Our target is a Lar family restriction alleviation protein from Maricaulaceae.

Its sequence: MTIEEFKYMLPCPICGGQFQCGPHRYEGHTLDVYRVHVCGGCELGNHDGWGREHEAKLIALCERNGESIPERLPNGLLPFNPPRRRG

The starting minibinder: QNHLNAALRGSPAGKKMIYRMQNMSVDELKKMSGSDRRAYTIEMMMIGETLGVKEKDRKRLNKILDRIAEGGDLEKLVKEYKKLVAKVKKDLFQ

The two are predicted to dock like this:
């Protein structure tokens, strides 16, 4: 079975855009602390920090996951893909 | 639950999502790096949400998925996961 034969689309939880998924490769970006995959457009637009219009969703994800809200970047924005802190 | 979730579940995309949840493989998980297992389990969490699995059931599924990502007893964890998925699938297709 090829990747093309088993690929499917998931909605991006931040922007609502569809992006391709499948058993062998992910087309999106895995965000460990936020516990989601997001589309390439979200990475392109927010790699230096999440735009403020998205903050409510990201904070809600942290709360749902039982995670502390990540430390903001020097520019005041939430980090795109913060590493999990080792406990 | 609502008509949109029911339409998705009957679509080719929904069927692929359900198949992927049902066919979690211990052998494949053992071959994955820790980061690949984490990405895989996050994908499974998103599938459950996309198909309209109830929040209570998603919380139970996601606890098992977190343990799988951490590299626990995969034989036991996958068995537990599959039992719950079978129950959830039955509820989704009533």
């Amino acid at each position: 079975m090829t990747i093309e034969e088993f690929k499917y689309m998931l909605p991006c939880p931040i922007c609502g855009g569809q992006f391709q998924c499948g058993p062998h490769r992910y087309e999106g970006h895995t965000l460990d602390v936020y516990r989601v995959h997001v589309c390439g457009g979200c990475e392109l637009g927010n790699h230096d920090g999440w735009g403020r219009e998205h903050e409510a969703k990201l904070i809600a994800l942290c709360e749902r996951n039982g995670e502390s809200i990540p430390e903001r970047l020097p520019n005041g924005l939430l980090p795109f893909n913060p590493p999990r802190r080792r406990g | 639950q609502n008509h949109l979730n029911a339409a998705l579940r009957g679509s080719p995309a929904g069927k692929k999502m359900i198949y992927r949840m049902q066919n979690m493989s211990v052998d494949e998980l053992k071959k994955m790096s820790g980061s690949d297992r984490r990405a895989y389990t996050i994908e499974m969490m998103m599938i459950g949400e996309t198909l309209g699995v109830k929040e209570k059931d998603r919380k139970r599924l996601n606890k098992i998925l977190d343990r799988i990502a951490e590299g626990g007893d995969l034989e036991k964890l996958v068995k537990e996961y599959k039992k719950l998925v079978a129950k959830v699938k039955k509820d989704l297709f009533q």

Every structure, gain, loss and tie here is a computed estimate, not a measurement.

The starting binder is our first parent sequence. With lysine in place of Gly10, alanine in place of Arg20 and asparagine in place of Met46, it is predicted to bind far less tightly. In the parent, Arg20 rests on target Tyr8 and Pro23, and Met46 on a largely nonpolar target patch including Leu10, Pro13 and Val36. The candidate has no reliable pose, so we cannot trace the damage.

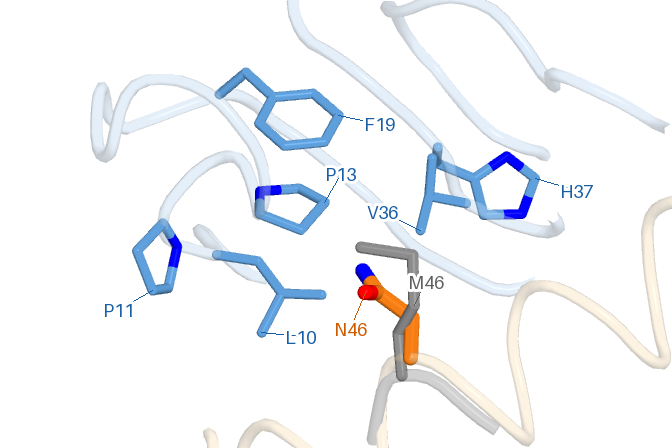
Asparagine in place of Met46 near target Leu10, Pro13 and Val36, with the old side chain gray, the new one orange and target residues blue. Dashes in these pictures mark polar contacts in a single prediction; a bond that most other predictions lack is treated as absent in the text.

Alanine in place of Arg20, asparagine in place of Met46 and aspartate in place of Glu49 are together computed to be unfavorable. Binder Asn46 trades broad packing for hydrogen bonds to the backbone of target Arg35 and His37, and Asp49 keeps the salt bridge to target Arg64. Little Ala20 only grazes target Tyr8, so lost packing is a plausible cost.

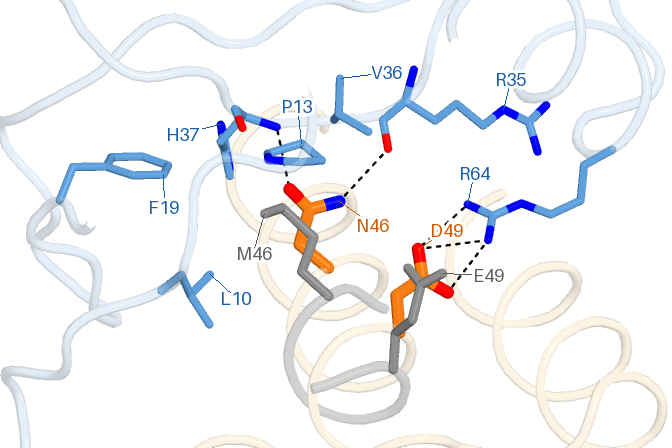
Asparagine in place of Met46 and aspartate in place of Glu49, with target Arg35, His37 and Arg64.

The candidate with valine in place of Met17, glutamine in place of Tyr19 and glutamate in place of Arg20 loses predicted affinity. The binder's second helix gives up packing at each position: Val17 no longer reaches target Leu10, Gln19 leaves target Phe6, and Glu20 hardly meets target Tyr8.

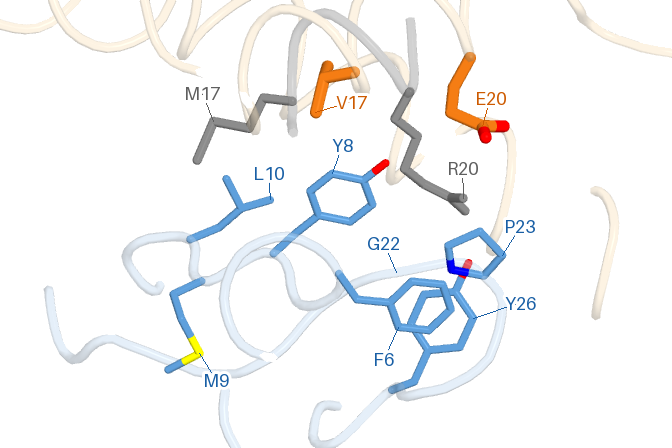
Glutamate in place of Arg20 and valine in place of Met17, with target Tyr8, Leu10 and Pro23.

Between the parent sequence and a candidate with asparagine in place of Gln1, arginine in place of Met45 and aspartate in place of Glu49, neither is clearly the better predicted binder. Position 1 has no lasting contact, Arg45 still lies against target Arg35 despite their like charges, and Asp49 still pairs with target Arg64. We keep the parent.

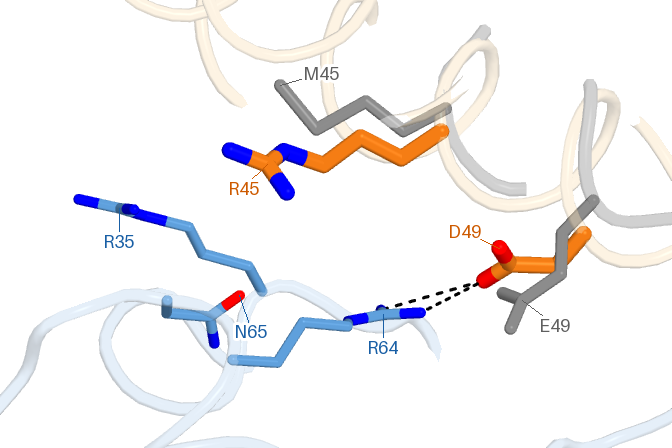
Arginine in place of Met45 and aspartate in place of Glu49, with target Arg35 and Arg64.

Against the parent sequence, a candidate with phenylalanine in place of Tyr40, arginine in place of Ile47 and glutamine in place of Glu49 loses heavily on predicted binding. No dependable pose emerges. Possibly a charge is unwelcome where Ile47 meets target Tyr8, and neutral Gln49 cannot supply the salt bridge to target Arg64.

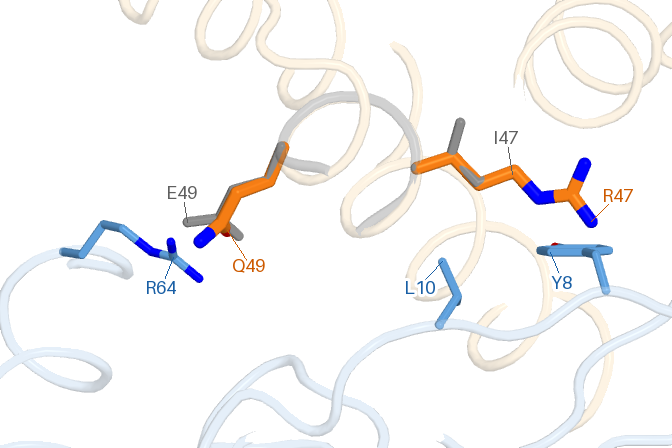
Arginine in place of Ile47 and glutamine in place of Glu49, laid onto the parent's pose beside target Tyr8, Leu10 and Arg64.

With glycine in place of Lys16, histidine in place of Arg20 and serine in place of Met46, the binder is expected to hold far less tightly. Its placement is uncertain, but every edit shortens a contacting side chain, which may strip packing from target Phe6, Tyr8 and the patch around Val36.

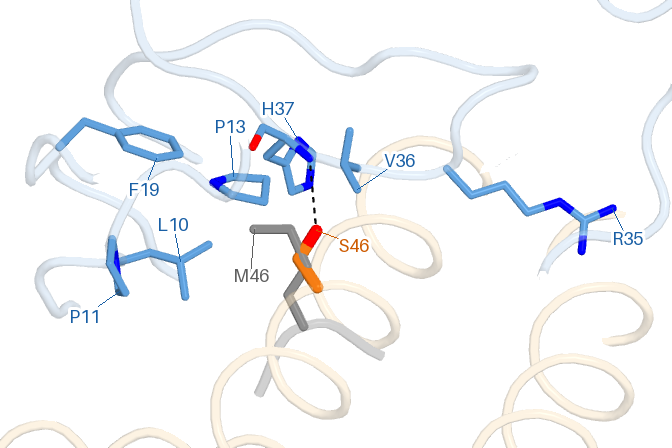
Serine in place of Met46, with target Leu10, Pro13 and Val36.

Alanine in place of Arg20, lysine in place of Tyr40 and isoleucine in place of Glu43 are, as a set, predicted to be strongly unfavorable. The edits remove Arg20's long side chain, which lies on target Tyr8, and Glu43's carboxylate, which hydrogen-bonds to that tyrosine. Without a trustworthy pose, we cannot say which matters.

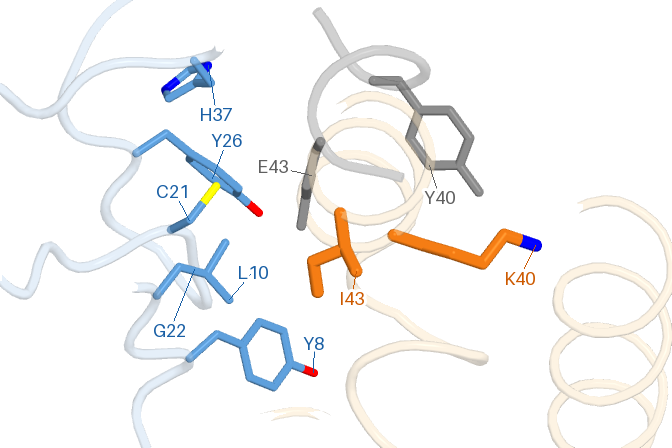
Isoleucine in place of Glu43 and lysine in place of Tyr40, with target Tyr8, Cys21 and His37.

The candidate with glutamate in place of Lys16, isoleucine in place of Arg20 and methionine in place of Ile47 drops sharply in predicted affinity. Packing on target Phe6 and Tyr8 survives, but Lys16's hydrogen bonds to the backbone of target Glu5 and Lys7 disappear. A carboxylate cannot donate to backbone carbonyls as lysine can, which may be part of the cost.

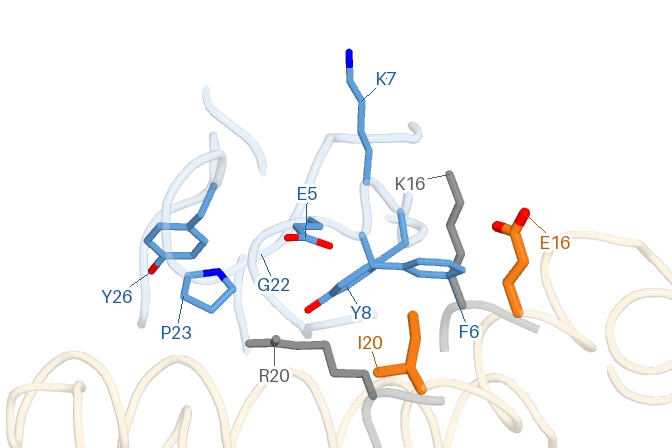
Glutamate in place of Lys16 and isoleucine in place of Arg20, with target Glu5, Phe6, Lys7 and Tyr8.

Between the parent sequence and a candidate with asparagine in place of Ala13, leucine in place of Lys16 and lysine in place of Ser35, the better predicted binder is the candidate. Ala13 has no steady partner, whereas Asn13 touches target Met9 and hydrogen-bonds to its backbone. Leu16 forgoes lysine's hydrogen bonds but lays a nonpolar side chain against target Phe6 and Tyr8. Binder position 35 stays out of steady contact, so the gain probably comes from the second helix. This candidate becomes the parent sequence.

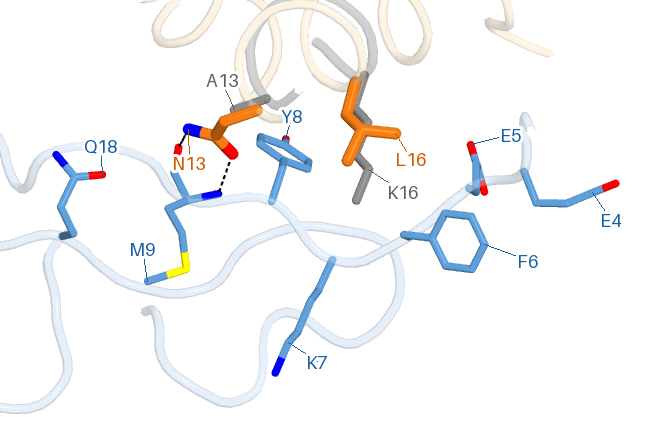
Leucine in place of Lys16 and asparagine in place of Ala13, with target Phe6, Tyr8 and Met9.

With lysine in place of Tyr40, isoleucine in place of Glu43 and asparagine in place of Met46, the binder is predicted to bind more tightly. The pose shifts. Ile43 exchanges glutamate's hydrogen bond to target Tyr8 for packing on target Cys21 and His37. Asn46 covers less than methionine, but its amide, both donor and acceptor, suits the strand backbone at target Arg35 and His37 and hydrogen-bonds there. Lys40 has no lasting contact, and all three edits carry forward.

Notice that each has already appeared in a losing candidate, always alongside alanine at position 20. Here binder Arg20 remains and gains a hydrogen bond to the backbone of target Cys21. That may be the difference, although the parent has changed too.

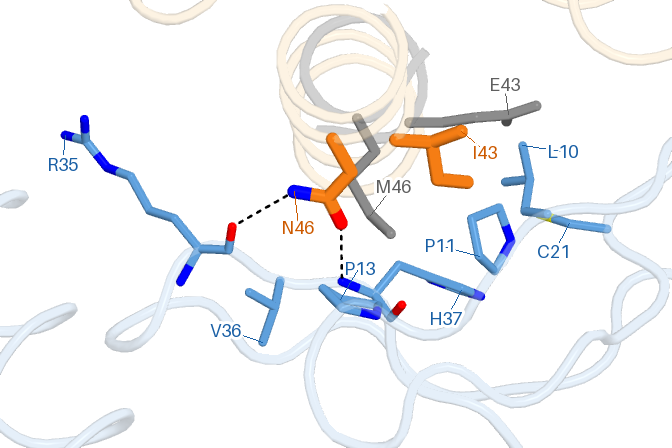
Asparagine in place of Met46 and isoleucine in place of Glu43, with target Cys21, Arg35 and His37.

Glutamine in place of Leu16, methionine in place of Arg38 and valine in place of Ala39 are computed to be very unfavorable together. All still touch the target, but uncharged Met38 loses the salt bridge to target Asp32, and binder Asn46 loses its bond to the backbone of target Arg35. Packing alone apparently cannot replace these polar links.

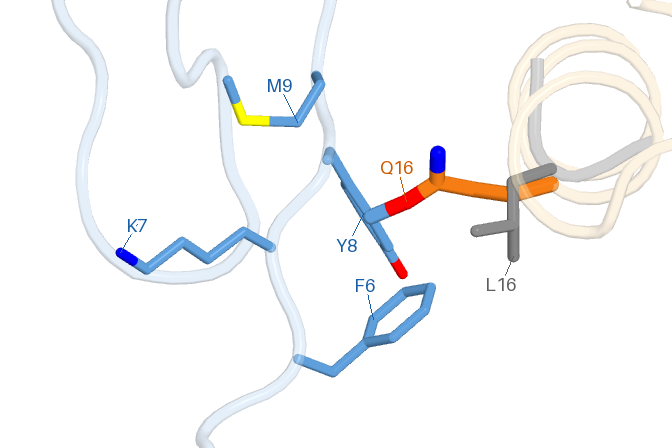
Glutamine in place of Leu16, with target Phe6 and Tyr8.

The candidate with aspartate in place of Glu49, valine in place of Thr50 and glycine in place of Ala69 gains predicted affinity. Asp49 keeps the salt bridge to target Arg64, Val50 stays on target Pro11, and position 69 remains without a steady partner. Replacing threonine's hydroxyl with a methyl may suit the nonpolar proline ring. New packing also appears on target Arg35 and Arg64, but no single edit can take the credit. This is now the parent sequence.

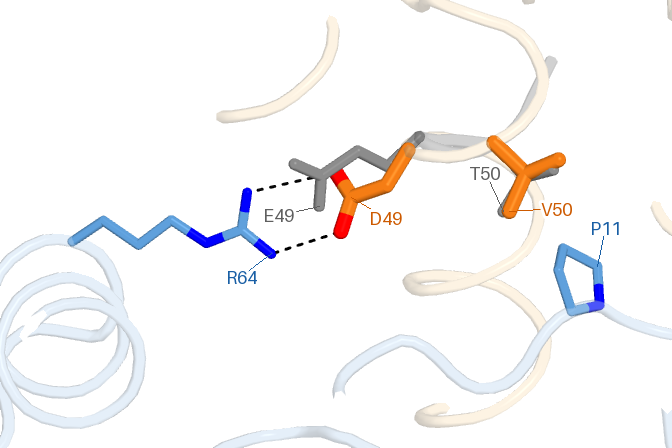
Aspartate in place of Glu49 and valine in place of Thr50, with target Pro11 and Arg64.

Between the parent sequence and a candidate with phenylalanine in place of Leu16, valine in place of Ile43 and glutamate in place of Asn46, the better predicted binder is the parent, by far. Phe16 and Val43 retain their packing partners. Glu46 bonds to the target backbone at His37 but no longer at Arg35, perhaps because it lacks asparagine's donor group.

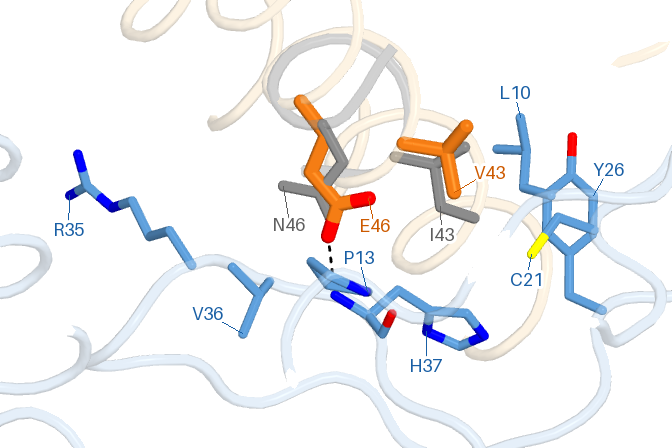
Glutamate in place of Asn46 and valine in place of Ile43, with target Cys21, Arg35 and His37.

Against the parent sequence, a candidate with arginine in place of Leu16, glutamine in place of Arg38 and tyrosine in place of Arg58 loses badly on modelled binding. In a shifted pose, Arg16 leaves target Tyr8 for the backbone of target Gly16. Gln38 has no salt bridge to target Asp32, and Tyr58 loses touch with target Arg64, so several anchors go at once.

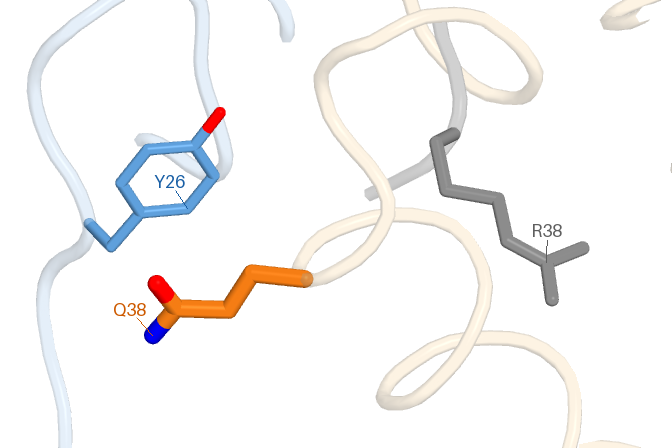
Glutamine in place of Arg38 near target Tyr26, with the old binder laid onto the new pose.

With methionine in place of Asn13, aspartate in place of Met45 and tryptophan in place of Arg58, the binder is expected to bind much less tightly. Met13 spreads over target Met9 to Pro11, and Asp45 forms a salt bridge with target Arg35. But the pose moves, the hydrogen bond to target Met9 goes, and binder Arg38 loses its bridge to target Asp32. The new contacts seem not to repay the old.

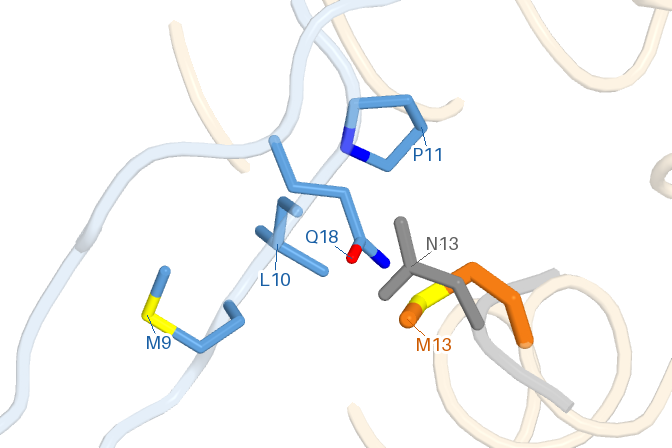
Methionine in place of Asn13 near target Met9, Leu10 and Pro11, with the old binder laid onto the new pose.

Glutamine in place of Met17, alanine in place of Arg38 and glutamate in place of Arg58 are predicted to be a strongly unfavorable set. Gln17 still meets target Leu10, and Glu58 turns a like-charge encounter with target Arg64 into a salt bridge. Yet binder Asp49 loses that same partner, suggesting competition. Ala38 cannot reach target Asp32, and binder Glu70 loses its bridge to target Arg84.

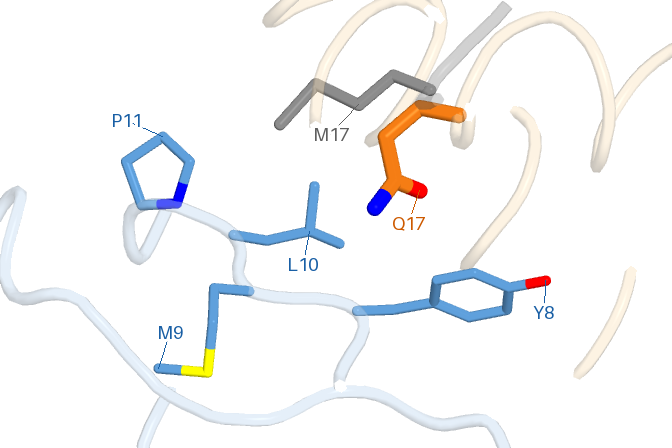
Glutamine in place of Met17, with target Tyr8 and Leu10.

The candidate with arginine in place of Ile42, histidine in place of Asp49 and arginine in place of Glu70 loses a great deal of predicted affinity. It cannot be placed with confidence, but charge is a reasonable suspect. The edits remove the acids paired with target Arg64 and Arg84, and put a positive side chain where Ile42 touches target Arg35.

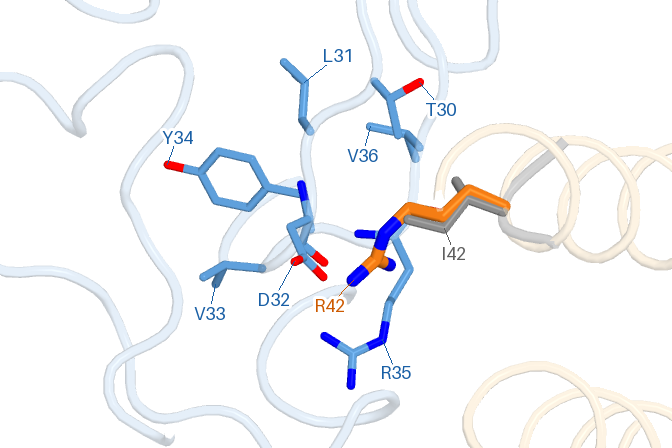
Arginine in place of Ile42, laid onto the parent's pose beside target Thr30, Arg35 and Val36.

Between the parent sequence and a candidate with tyrosine in place of Leu16, tyrosine in place of Ile42 and isoleucine in place of Asn46, the parent is much the better predicted binder. We have no reliable pose to inspect. Isoleucine's side chain cannot make Asn46's hydrogen bonds, and a bulky ring at binder position 42 may crowd target Thr30 and Val36.

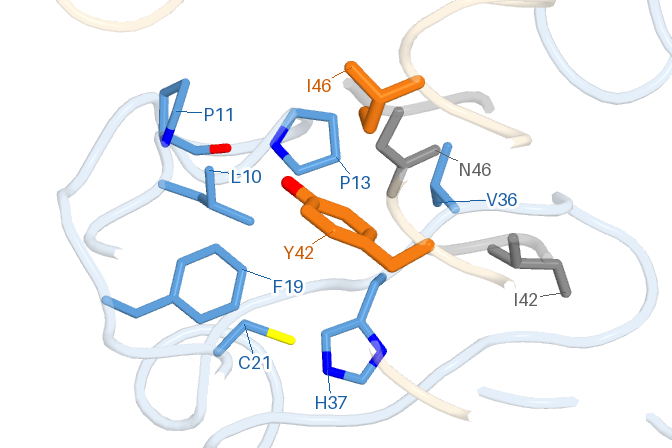
Tyrosine in place of Ile42 and isoleucine in place of Asn46, with target Leu10, Val36 and His37.

Against the parent sequence, a candidate with glutamate in place of Asn13, glutamine in place of Arg20 and methionine in place of Asn46 loses on predicted binding by a wide margin. It sits differently, and these positions no longer bond to the target backbone at Met9, Cys21, Arg35 or His37. The restored Met46 settles against target Pro13, Val36 and His37, which is apparently too little compensation.

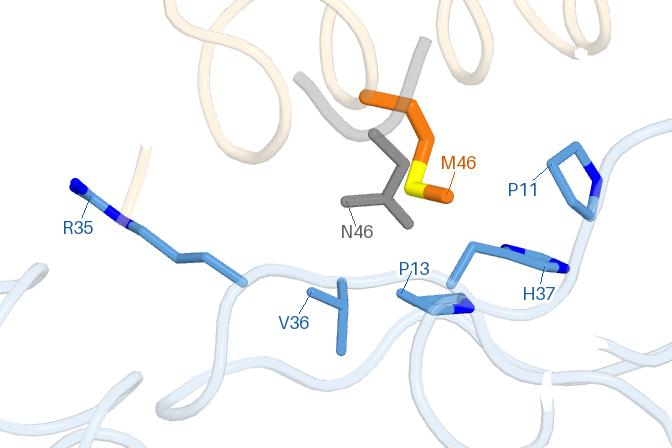
Methionine in place of Asn46, with target Pro13, Val36 and His37.

The best design overall is therefore the twelfth candidate, predicted to bind far better than the start. It carries Asn13, Leu16, Lys35, Lys40, Ile43, Asn46, Asp49, Val50 and Gly69.

Its sequence: QNHLNAALRGSPNGKLMIYRMQNMSVDELKKMSGKDRRAKTIIMMNIGDVLGVKEKDRKRLNKILDRIGEGGDLEKLVKEYKKLVAKVKKDLFQ

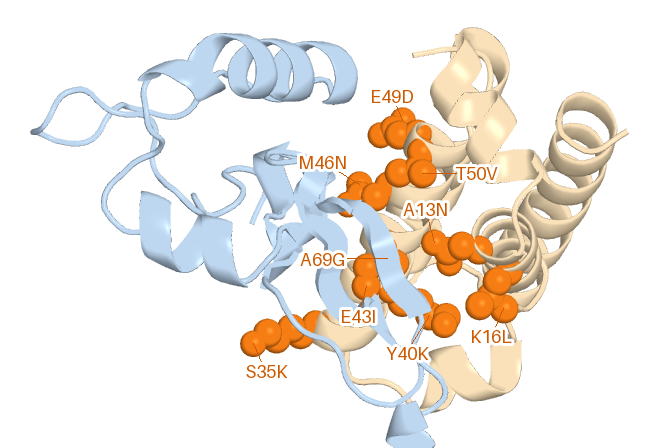
The final complex, with the target pale blue, the binder pale orange and side chains that differ from the start as orange spheres.

So what does this target want? The predictions favor side chains that hydrogen-bond to the backbone of its strands: binder Asn13 to target Met9, Arg20 to target Cys21, and Asn46 to target Arg35 and His37. Around these they favor medium-sized nonpolar residues, with binder Leu16 on target Tyr8, Met17 and Ile47 on target Leu10, Ile42 and Ile43 along target Arg35 to His37, and Val50 on target Pro11. They also favor matched charges: binder Arg38 opposite target Asp32, and binder Asp49, Asp66 and Glu70 opposite target Arg64, Arg35 and Arg84, respectively.

They disfavor candidates that replace binder Arg20 or Arg38, put arginine at 42 or 47, or drop the acid at 49. Because the edits come in groups, these lessons are inferences, and as Asn46 shows, the same edit can belong to a loser or a winner depending on the residues that accompany it.